Fitting a nanobody to the helices and strands of an SsgA family protein

A site that mixes oily helices with charged loops and a stretch of β-strand asks for several kinds of chemistry at once. Its hydrophobic side chains need covering, while any polar group buried along the way needs a partner to replace the water it loses. That was the problem posed by this SsgA family sporulation and cell division regulator from an Actinomycetota bacterium. None of the binders here was made or assayed, and all structures and outcomes are computed.

The target sequence: MSSSGAEVTQVVSTTLVGRDEIVAAQFIFRCDDPFAVSAVFTAGGTQVLWTFARELLRDGLYAPAGGGDVMVAPAGRGRVTLTLSSASGVAMLACDGADLAIFVQRVYAAVPEGEESTGMAMDRFLADIA

The starting nanobody: QVQLQESGGGLVEAGGSLRLSCLGSGLTSSFSYVGWFRQAPGKEREFVASIFLHGSGTNYADSVKGRFTISRDNAKNTVYLQMSSLKPEDTAVYYCAGSRLLRRPVWGQGTQVTVSS

Modelled complex:
């Protein structure tokens, strides 16, 4: 196994809105997949992966962003809400805003906007499929 | 469980056109990239085209460049392959596949494209 890019990971303090339940949340960015971030949530022994645009997370720290399956919005008191929609329902997660801001800063420090390499992303895609 | 389903294949005369669709519930929230691949009888599966779901960018195999166009409609969780100027050499089973972090890629079941002269 050989990786061609740096990885940024961040544990983010997260709770499930409406049930006051702590959710294990890890956000992940890979430099060879530079347009997307992934979040891995674990609750009740179930692990769920969500992938969405990195700019959605950046923008959602400051104003409501998104309009599809993933919406990100500031929720006051230093929190940021992620709203995740699927065929089986809608989940709202309250994430620590400071943790997310650190993640976003590290993501864009690793691959600045406009410096995304599509050649490395294609090589990664072909390797993943093989 | 994310599943991908291709549709739009069929029999077409050389020089004709077909539009393939790749649909998956949660496609845009599960994958970073989607691609089309094809496999002719007795040959290895080969890359055809790919598209980023969350940024700009497409890529094409040299053999289809200028004839095939990949596109997406994120609101419909669908990726398309518009095929034009079809040749008998394009005859194959076409598969869509999605790449995602930390999980194995997901492949569709395939759709047959047959180009007759």
């Amino acid at each position: 196994m050989s990786s061609s890019g740096a990885e940024v990971t961040q544990v983010v303090s997260t709770t499930l809105v409406g049930r006051d339940e702590i959710v294990a949340a890890q956000f992940i960015f890979r430099c060879d997949d530079p347009f997307a971030v992934s979040a891995v949530f674990t609750a009740g022994g179930t692990q769920v992966l969500w992938t969405f645009a990195r700019e959605l997370l950046r923008d959602g720290l400051y104003a409501p962003a998104g309009g599809g399956d993933v919406m990100v919005a500031p929720a006051g008191r230093g929190r940021v809400t992620l709203t995740l929609s699927s065929a089986s329902g809608v989940a709202m997660l309250a994430c620590d805003g400071a943790d997310l801001a650190i993640f976003v800063q590290r993501v864009y420090a690793a691959v600045p906007e406009g410096e995304e390499s599509t050649g490395m992303a294609m090589d990664r895609f072909l390797a993943d499929i093989a | 469980q994310v599943q991908l389903q291709e549709s739009g294949g069929g029999l077409v005369e050389a020089g004709g056109s077909l539009r393939l669709s790749c649909l998956g519930s949660g496609l845009t929230s599960s994958f970073s990239y989607v691609g089309w691949f094809r496999q002719a009888p007795g040959k290895e599966r080969e890359f055809v085209a790919s598209i980023f779901l969350h940024g700009s960018g497409t890529n094409y195999a040299d053999s289809v460049k200028g004839r095939f166009t990949i596109s997406r409609d994120n609101a419909k969780n669908t990726v398309y392959l518009q095929m034009s100027s079809l040749k008998p050499e394009d005859t194959a089973v076409y598969y869509c596949a999605g790449s995602r972090l930390l999980r194995r890629p997901v492949w569709g079941q395939g759709t047959q494209v047959t180009v007759s002269s």

Numbering runs sequentially along each chain, with no antibody scheme. The nanobody's CDR1 met the target's strand at W50 and T51, CDR2 lay against target F35, and framework aromatics covered the target's helical F125, L126 and I129. Each design added mutations to the running best, initially the starting nanobody.

The first design was P105N, replacing a CDR3 proline that packed against target I129. Predicted affinity was severely compromised, and no reliable binding arrangement emerged. Asparagine probably made a poor neighbor for isoleucine, and the loop may also have missed proline's rigidity.

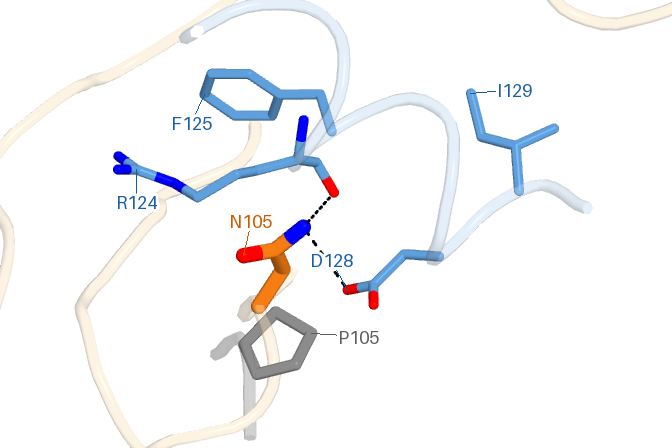
P105N near target R124, F125, D128 and I129, with the old side chain in gray, the new one in orange and target residues in blue. Dashes in these pictures mark polar contacts in a single prediction; a bond that most other predictions lack is treated as absent in the text.

G55V/S56Y/N59M changed CDR2, where G55 grazed target F35, S56 grazed F35 and T118, and N59 rested on M122. The binding outlook was likely negative. V55 packed on target F35 and M59 stayed on M122, but Y56 found no lasting partner, and the binder's Y33 lost its hydrogen bond to the target's D32 backbone. The added bulk may have disturbed the fit, though no one mutation could be blamed.

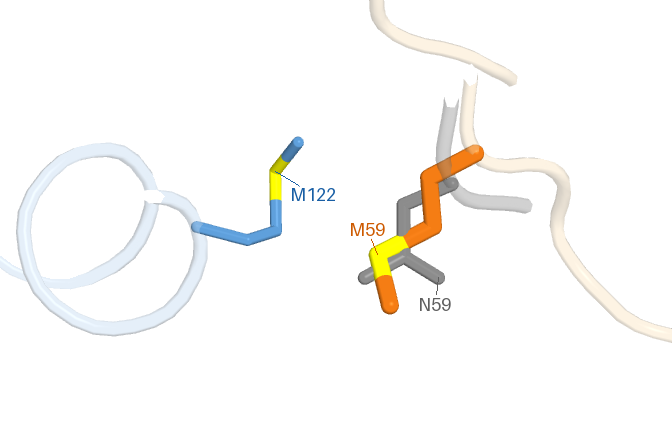
N59M beside target M122.

S32A/Y33D/S50L came next. S32 hydrogen-bonded to target D33, Y33 bonded to target D32 and D33 while packing on A121 and F125, and S50 touched F125. Think of this set as a large predicted downgrade to binding. The complex could not be modelled with confidence. Removing a hydroxyl and bringing a negative charge toward two target aspartates are both plausible causes.

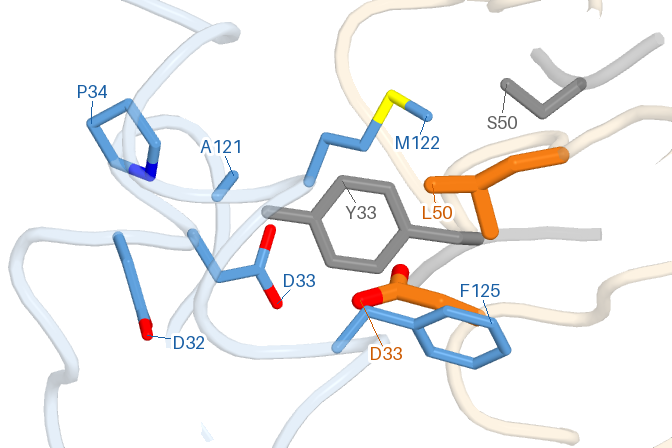
Y33D and S50L with target D32, D33, A121, M122 and F125.

In S29N/S50M/S56G, the outgoing S29 packed on target W50 and paired backbone to backbone with T51, S50 touched F125, and S56 brushed F35 and T118. Once these were in the sequence, predicted affinity was higher, making this the running best. N29 kept the old contacts and added a hydrogen bond to the target's T51 backbone. M50 spread across target A121, M122 and F125, while G56 stayed peripheral. An amide at the strand and a flexible, oily chain at the helix both make chemical sense, but their shares were not separated.

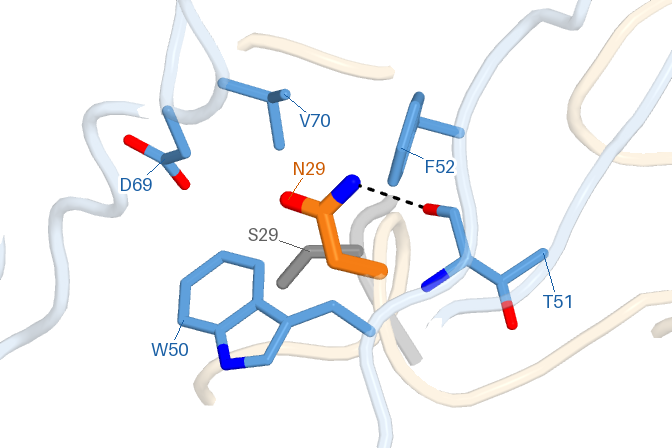
S29N beside target W50, T51, F52, D69 and V70.

N29R/F31K replaced that asparagine, with its contacts to target W50 and T51, and a phenylalanine that only skimmed T51. Against the target, the pair was predicted to do far worse than the running best. R29 kept the backbone pairing but lost the extra hydrogen bond, and K31 still only skimmed T51. The nanobody shifted, giving up contacts with target D32, F125 and I129. Two long cations may have unsettled CDR1.

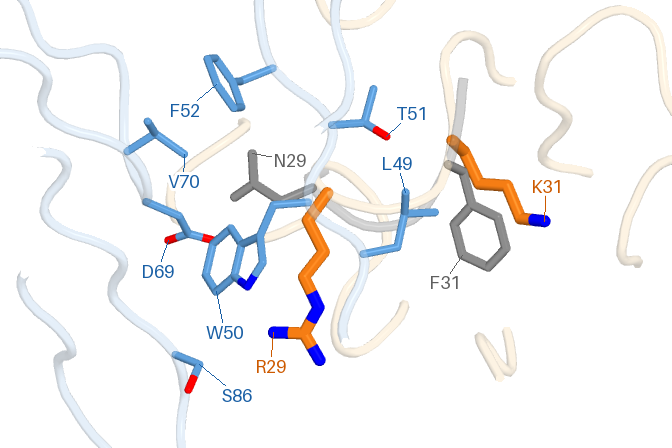
N29R and F31K near target L49, W50, T51, F52 and D69.

G35F/G56H/L102H altered three residues with only glancing contacts: G35 with target F125, G56 with F35 and T118, and L102 with I28 and V40. Modelled affinity was heavily compromised. The binder's new F35 packed on target M122 and F125, H56 remained marginal, and H102 bonded to target E7. However, the nanobody moved, and its N29 and Y33 each lost a hydrogen bond. A ring in glycine's place may have pushed the partners out of register.

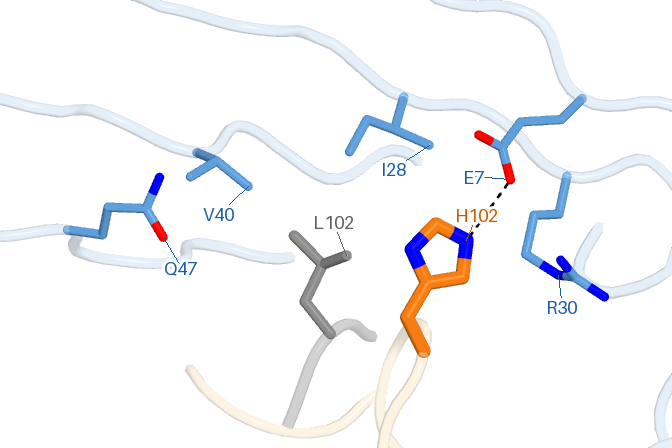
L102H with target E7, I28, R30, V40 and Q47.

G35D changed only the glycine lying just off target F125. The predicted binding outlook was strongly negative, with no trustworthy placement of the nanobody. Aspartate would bring both bulk and charge up against a hydrophobic helix, where there seemed to be little room and no water to spare.

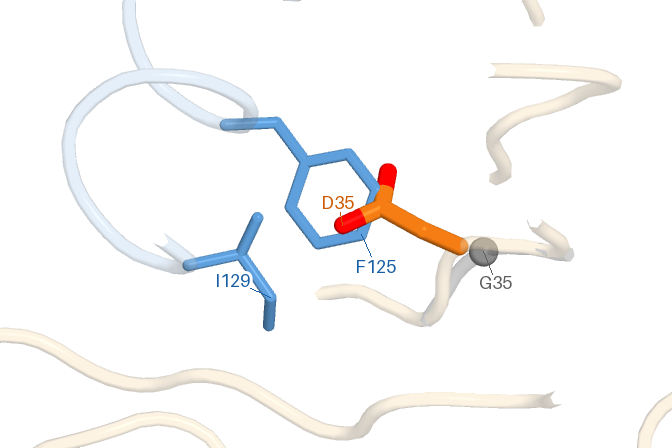
G35D laid onto the earlier design's pose, beside target F125 and I129.

G55S was another lone mutation, at the CDR2 glycine that brushed target F35. It was predicted to be a downgrade to binding. S55 packed on that ring, while the binder's A97 lost touch with target I129. The contacts say little about why. Since valine here had also been part of a setback, the loop may favor a backbone shape that glycine adopts most easily.

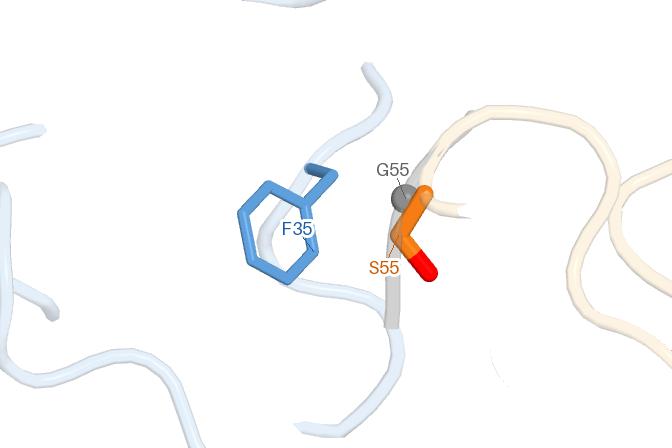
G55S beside target F35.

G35L/A97M/L101I involved G35 near target F125, A97 on I129, and L101 on I28 and R30. With these in place, computed affinity was much lower. The nanobody bound in a different orientation, with L35 grazing target M120, M97 on F125, and I101 on R30 and T51. Crowding at the helix was a likely contributor, as every replacement for the binder's G35 had now accompanied a large loss.

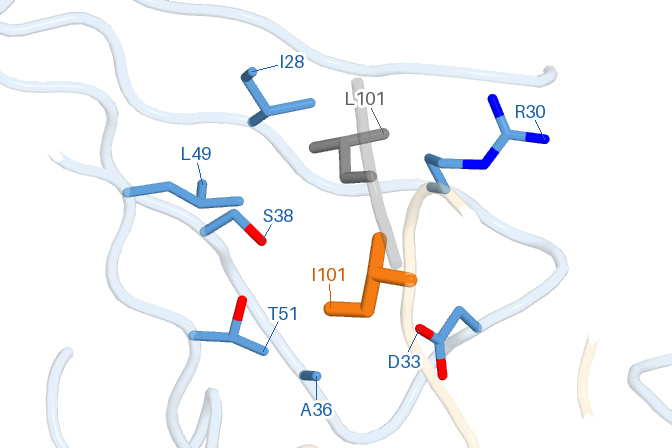
L101I among target I28, R30, S38, L49 and T51.

F31G/F52L/N59L removed F31, which skimmed target T51, F52, which packed on target T118 and A121, and N59, which by then had no consistent contact. The design was predicted to fall far short of the running best and gave no dependable complex. Losing two aromatic rings could have weakened both helix packing and loop structure, but the cause remained open.

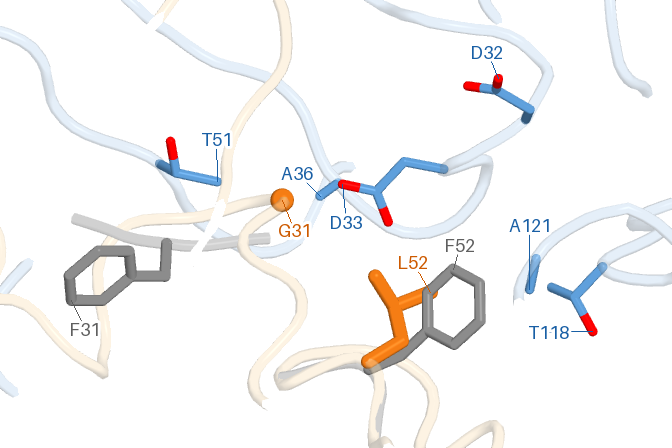
F52L and F31G laid onto the earlier design's pose, near target D33, T51, T118 and A121.

G56Y/L101V exchanged a glycine at the fringe of target F35 and T118 and a leucine on target I28 and R30. Predicted affinity improved, and both mutations joined the running best. Y56 only grazed target F35, and V101 kept just R30. Their neighbors gained more: binder R100 and R103 packed on target L49, and L102 on I28, although a few helix contacts lapsed. The shorter valine may have let CDR3 settle onto the strands, but tyrosine's share was unknown.

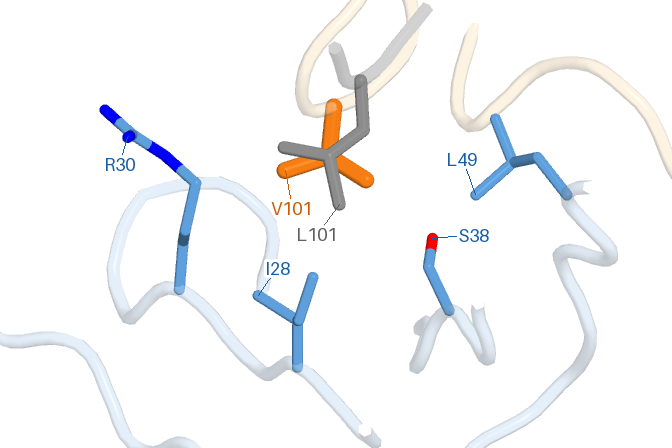
L101V with target I28, R30, S38 and L49.

H54S/V101L restored that leucine in place of the valine on target R30, and removed a histidine that packed on target A36, T51, F52 and A53 and bonded to the T51 backbone. The modelled binding outlook was sharply negative, and no convincing pose was found. Leucine had been tolerated earlier, so suspicion fell mainly on serine, which is too small to fill the histidine's niche.

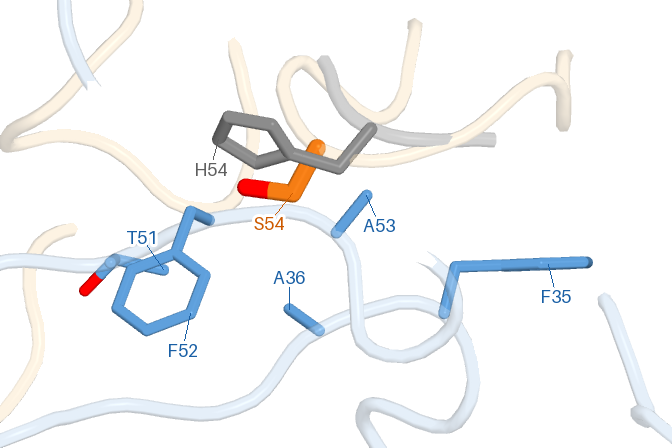
H54S beside target F35, A36, T51, F52 and A53.

F52W/G55K enlarged two CDR2 residues, F52 on target F35, T118 and A121, and G55 at the edge of F35. Think of the pair as a major downgrade to predicted binding. K55 packed on target F35 and formed a salt bridge with target E55, but W52 kept only F35, and the binder's H54 lost its hydrogen bond. An exposed ion pair probably could not repay the lost helix packing and the missing glycine.

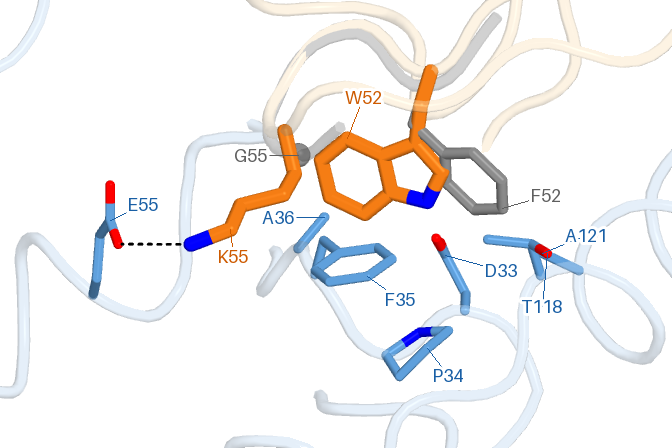
F52W and G55K near target F35, E55, T118 and A121.

F31L/Y33W/V101I replaced F31 at the margin of target T51, Y33 on target D33, A121 and F125, and V101 on R30. With all three, expected affinity was lower. L31 stayed marginal, W33 packed on target A121 and F125 but left D33, and I101 reached I28, R30, S38 and L49. Binder N29 traded its extra bond to target T51 for one to D69, and M50 came off M122 and F125. Tryptophan may have crowded out the methionine, offsetting gains along the strands.

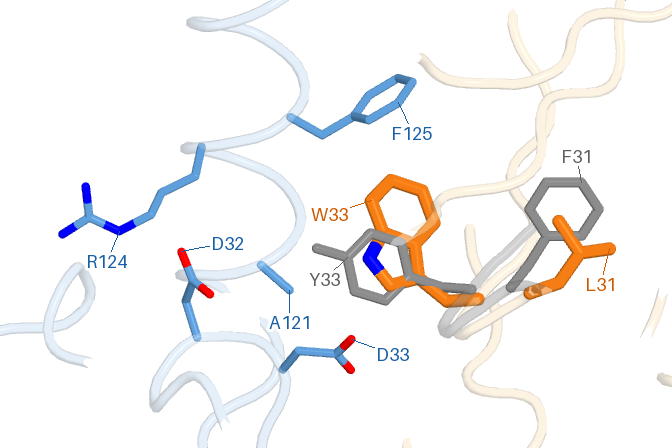
Y33W and F31L with target D32, D33, A121, R124 and F125.

S30R/G57V/R100I changed S30, which brushed target L49 and T51, G57, which had no regular partner, and R100, which packed on L49. This design was computed to bind far less well than the running best. V57 packed on target F35 and T118, but R30 and I100 of the binder made only faint contact. Its N29 and H54 each lost a hydrogen bond to the target's T51 backbone, and L102 left I28, suggesting a looser hold on the strands.

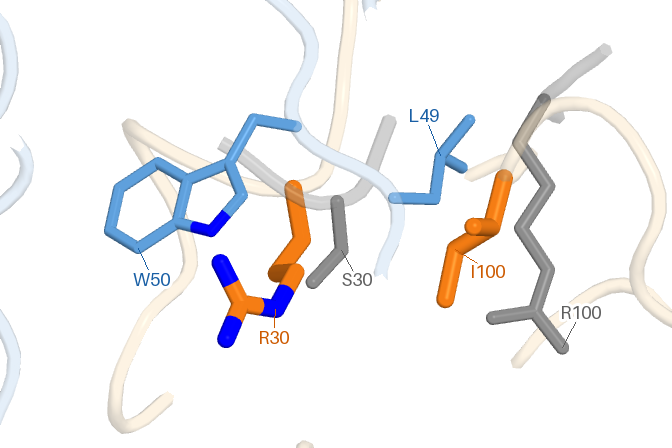
S30R and R100I beside target L49 and W50.

S32A/R103Q altered two hydrogen-bonding residues: S32, bound to target D33, and R103, bound to the target's Q47 backbone and packed on L49. Predicted affinity was badly compromised, with no credible docked structure. Both designs containing S32A ended this way, which hints that the hydroxyl mattered, although the mutation was never tried alone.

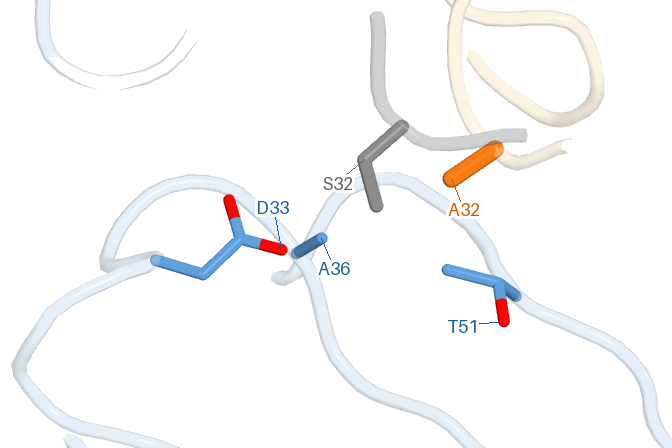
S32A near target D33, A36 and T51.

Y33N swapped out the tyrosine that packed on target D33, A121 and F125. The binding outlook was likely positive, and this became the running best. N33 hydrogen-bonded to target D33 while still touching F125. The binder's Y56 gained a bond to target E116, though H54 lost its bond to T51. A small neutral amide seemed to suit this boundary between acidic loop and oily helix, whereas aspartate would repel the loop and tryptophan had lost touch with it.

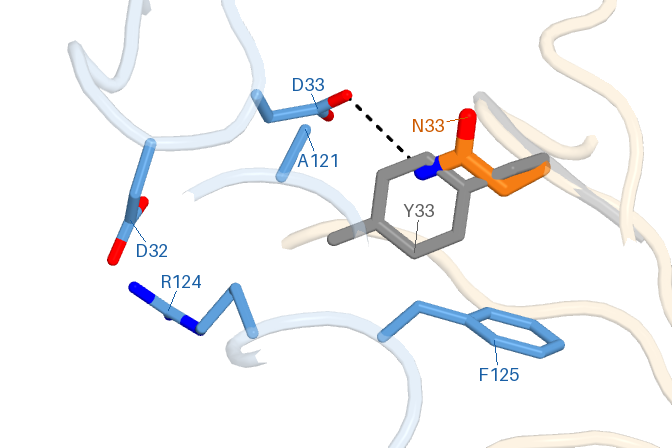
Y33N with target D32, D33, A121, R124 and F125.

The best design overall carried S29N/Y33N/S50M/S56Y/L101V. It was predicted to bind far better than the starting nanobody, through a confidently modelled interface.

Its sequence: QVQLQESGGGLVEAGGSLRLSCLGSGLTNSFSNVGWFRQAPGKEREFVAMIFLHGYGTNYADSVKGRFTISRDNAKNTVYLQMSSLKPEDTAVYYCAGSRVLRRPVWGQGTQVTVSS

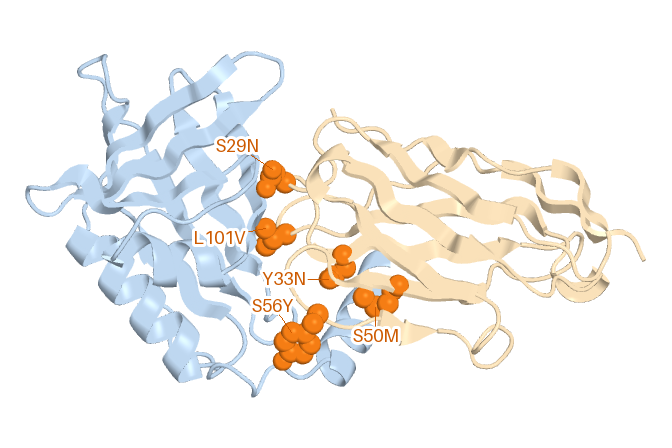
The final complex, with the target in pale blue, the binder in pale orange and side chains that differ from the start as orange spheres.

For this target, the predictions favor a hydrophobic cover over the helical M122, F125, L126 and I129, supplied by binder F37, F47, M50, P105 and W107, with glycine left at binder position 35. At the target's D33 they favor small, neutral hydrogen-bond donors, the binder's S32 and N33, and at its W50 and T51 they favor backbone pairing reinforced by N29. Around target F35, the preferred binder residues were the rings F52, H54 and Y56 with glycine at 55. On the strands, a compact V101 went with L102 packing on target I28 and R103 on L49.

The predictions argue against any of the tried side chains at binder positions 35 and 55, and against asparagine at 105. Less certainly, because these came in combinations, they discourage removing the binder's S32 hydroxyl, resizing its F52 or H54, and adding charges to CDR1. A new salt bridge or packing contact was no guarantee of predicted gain when established contacts slipped elsewhere.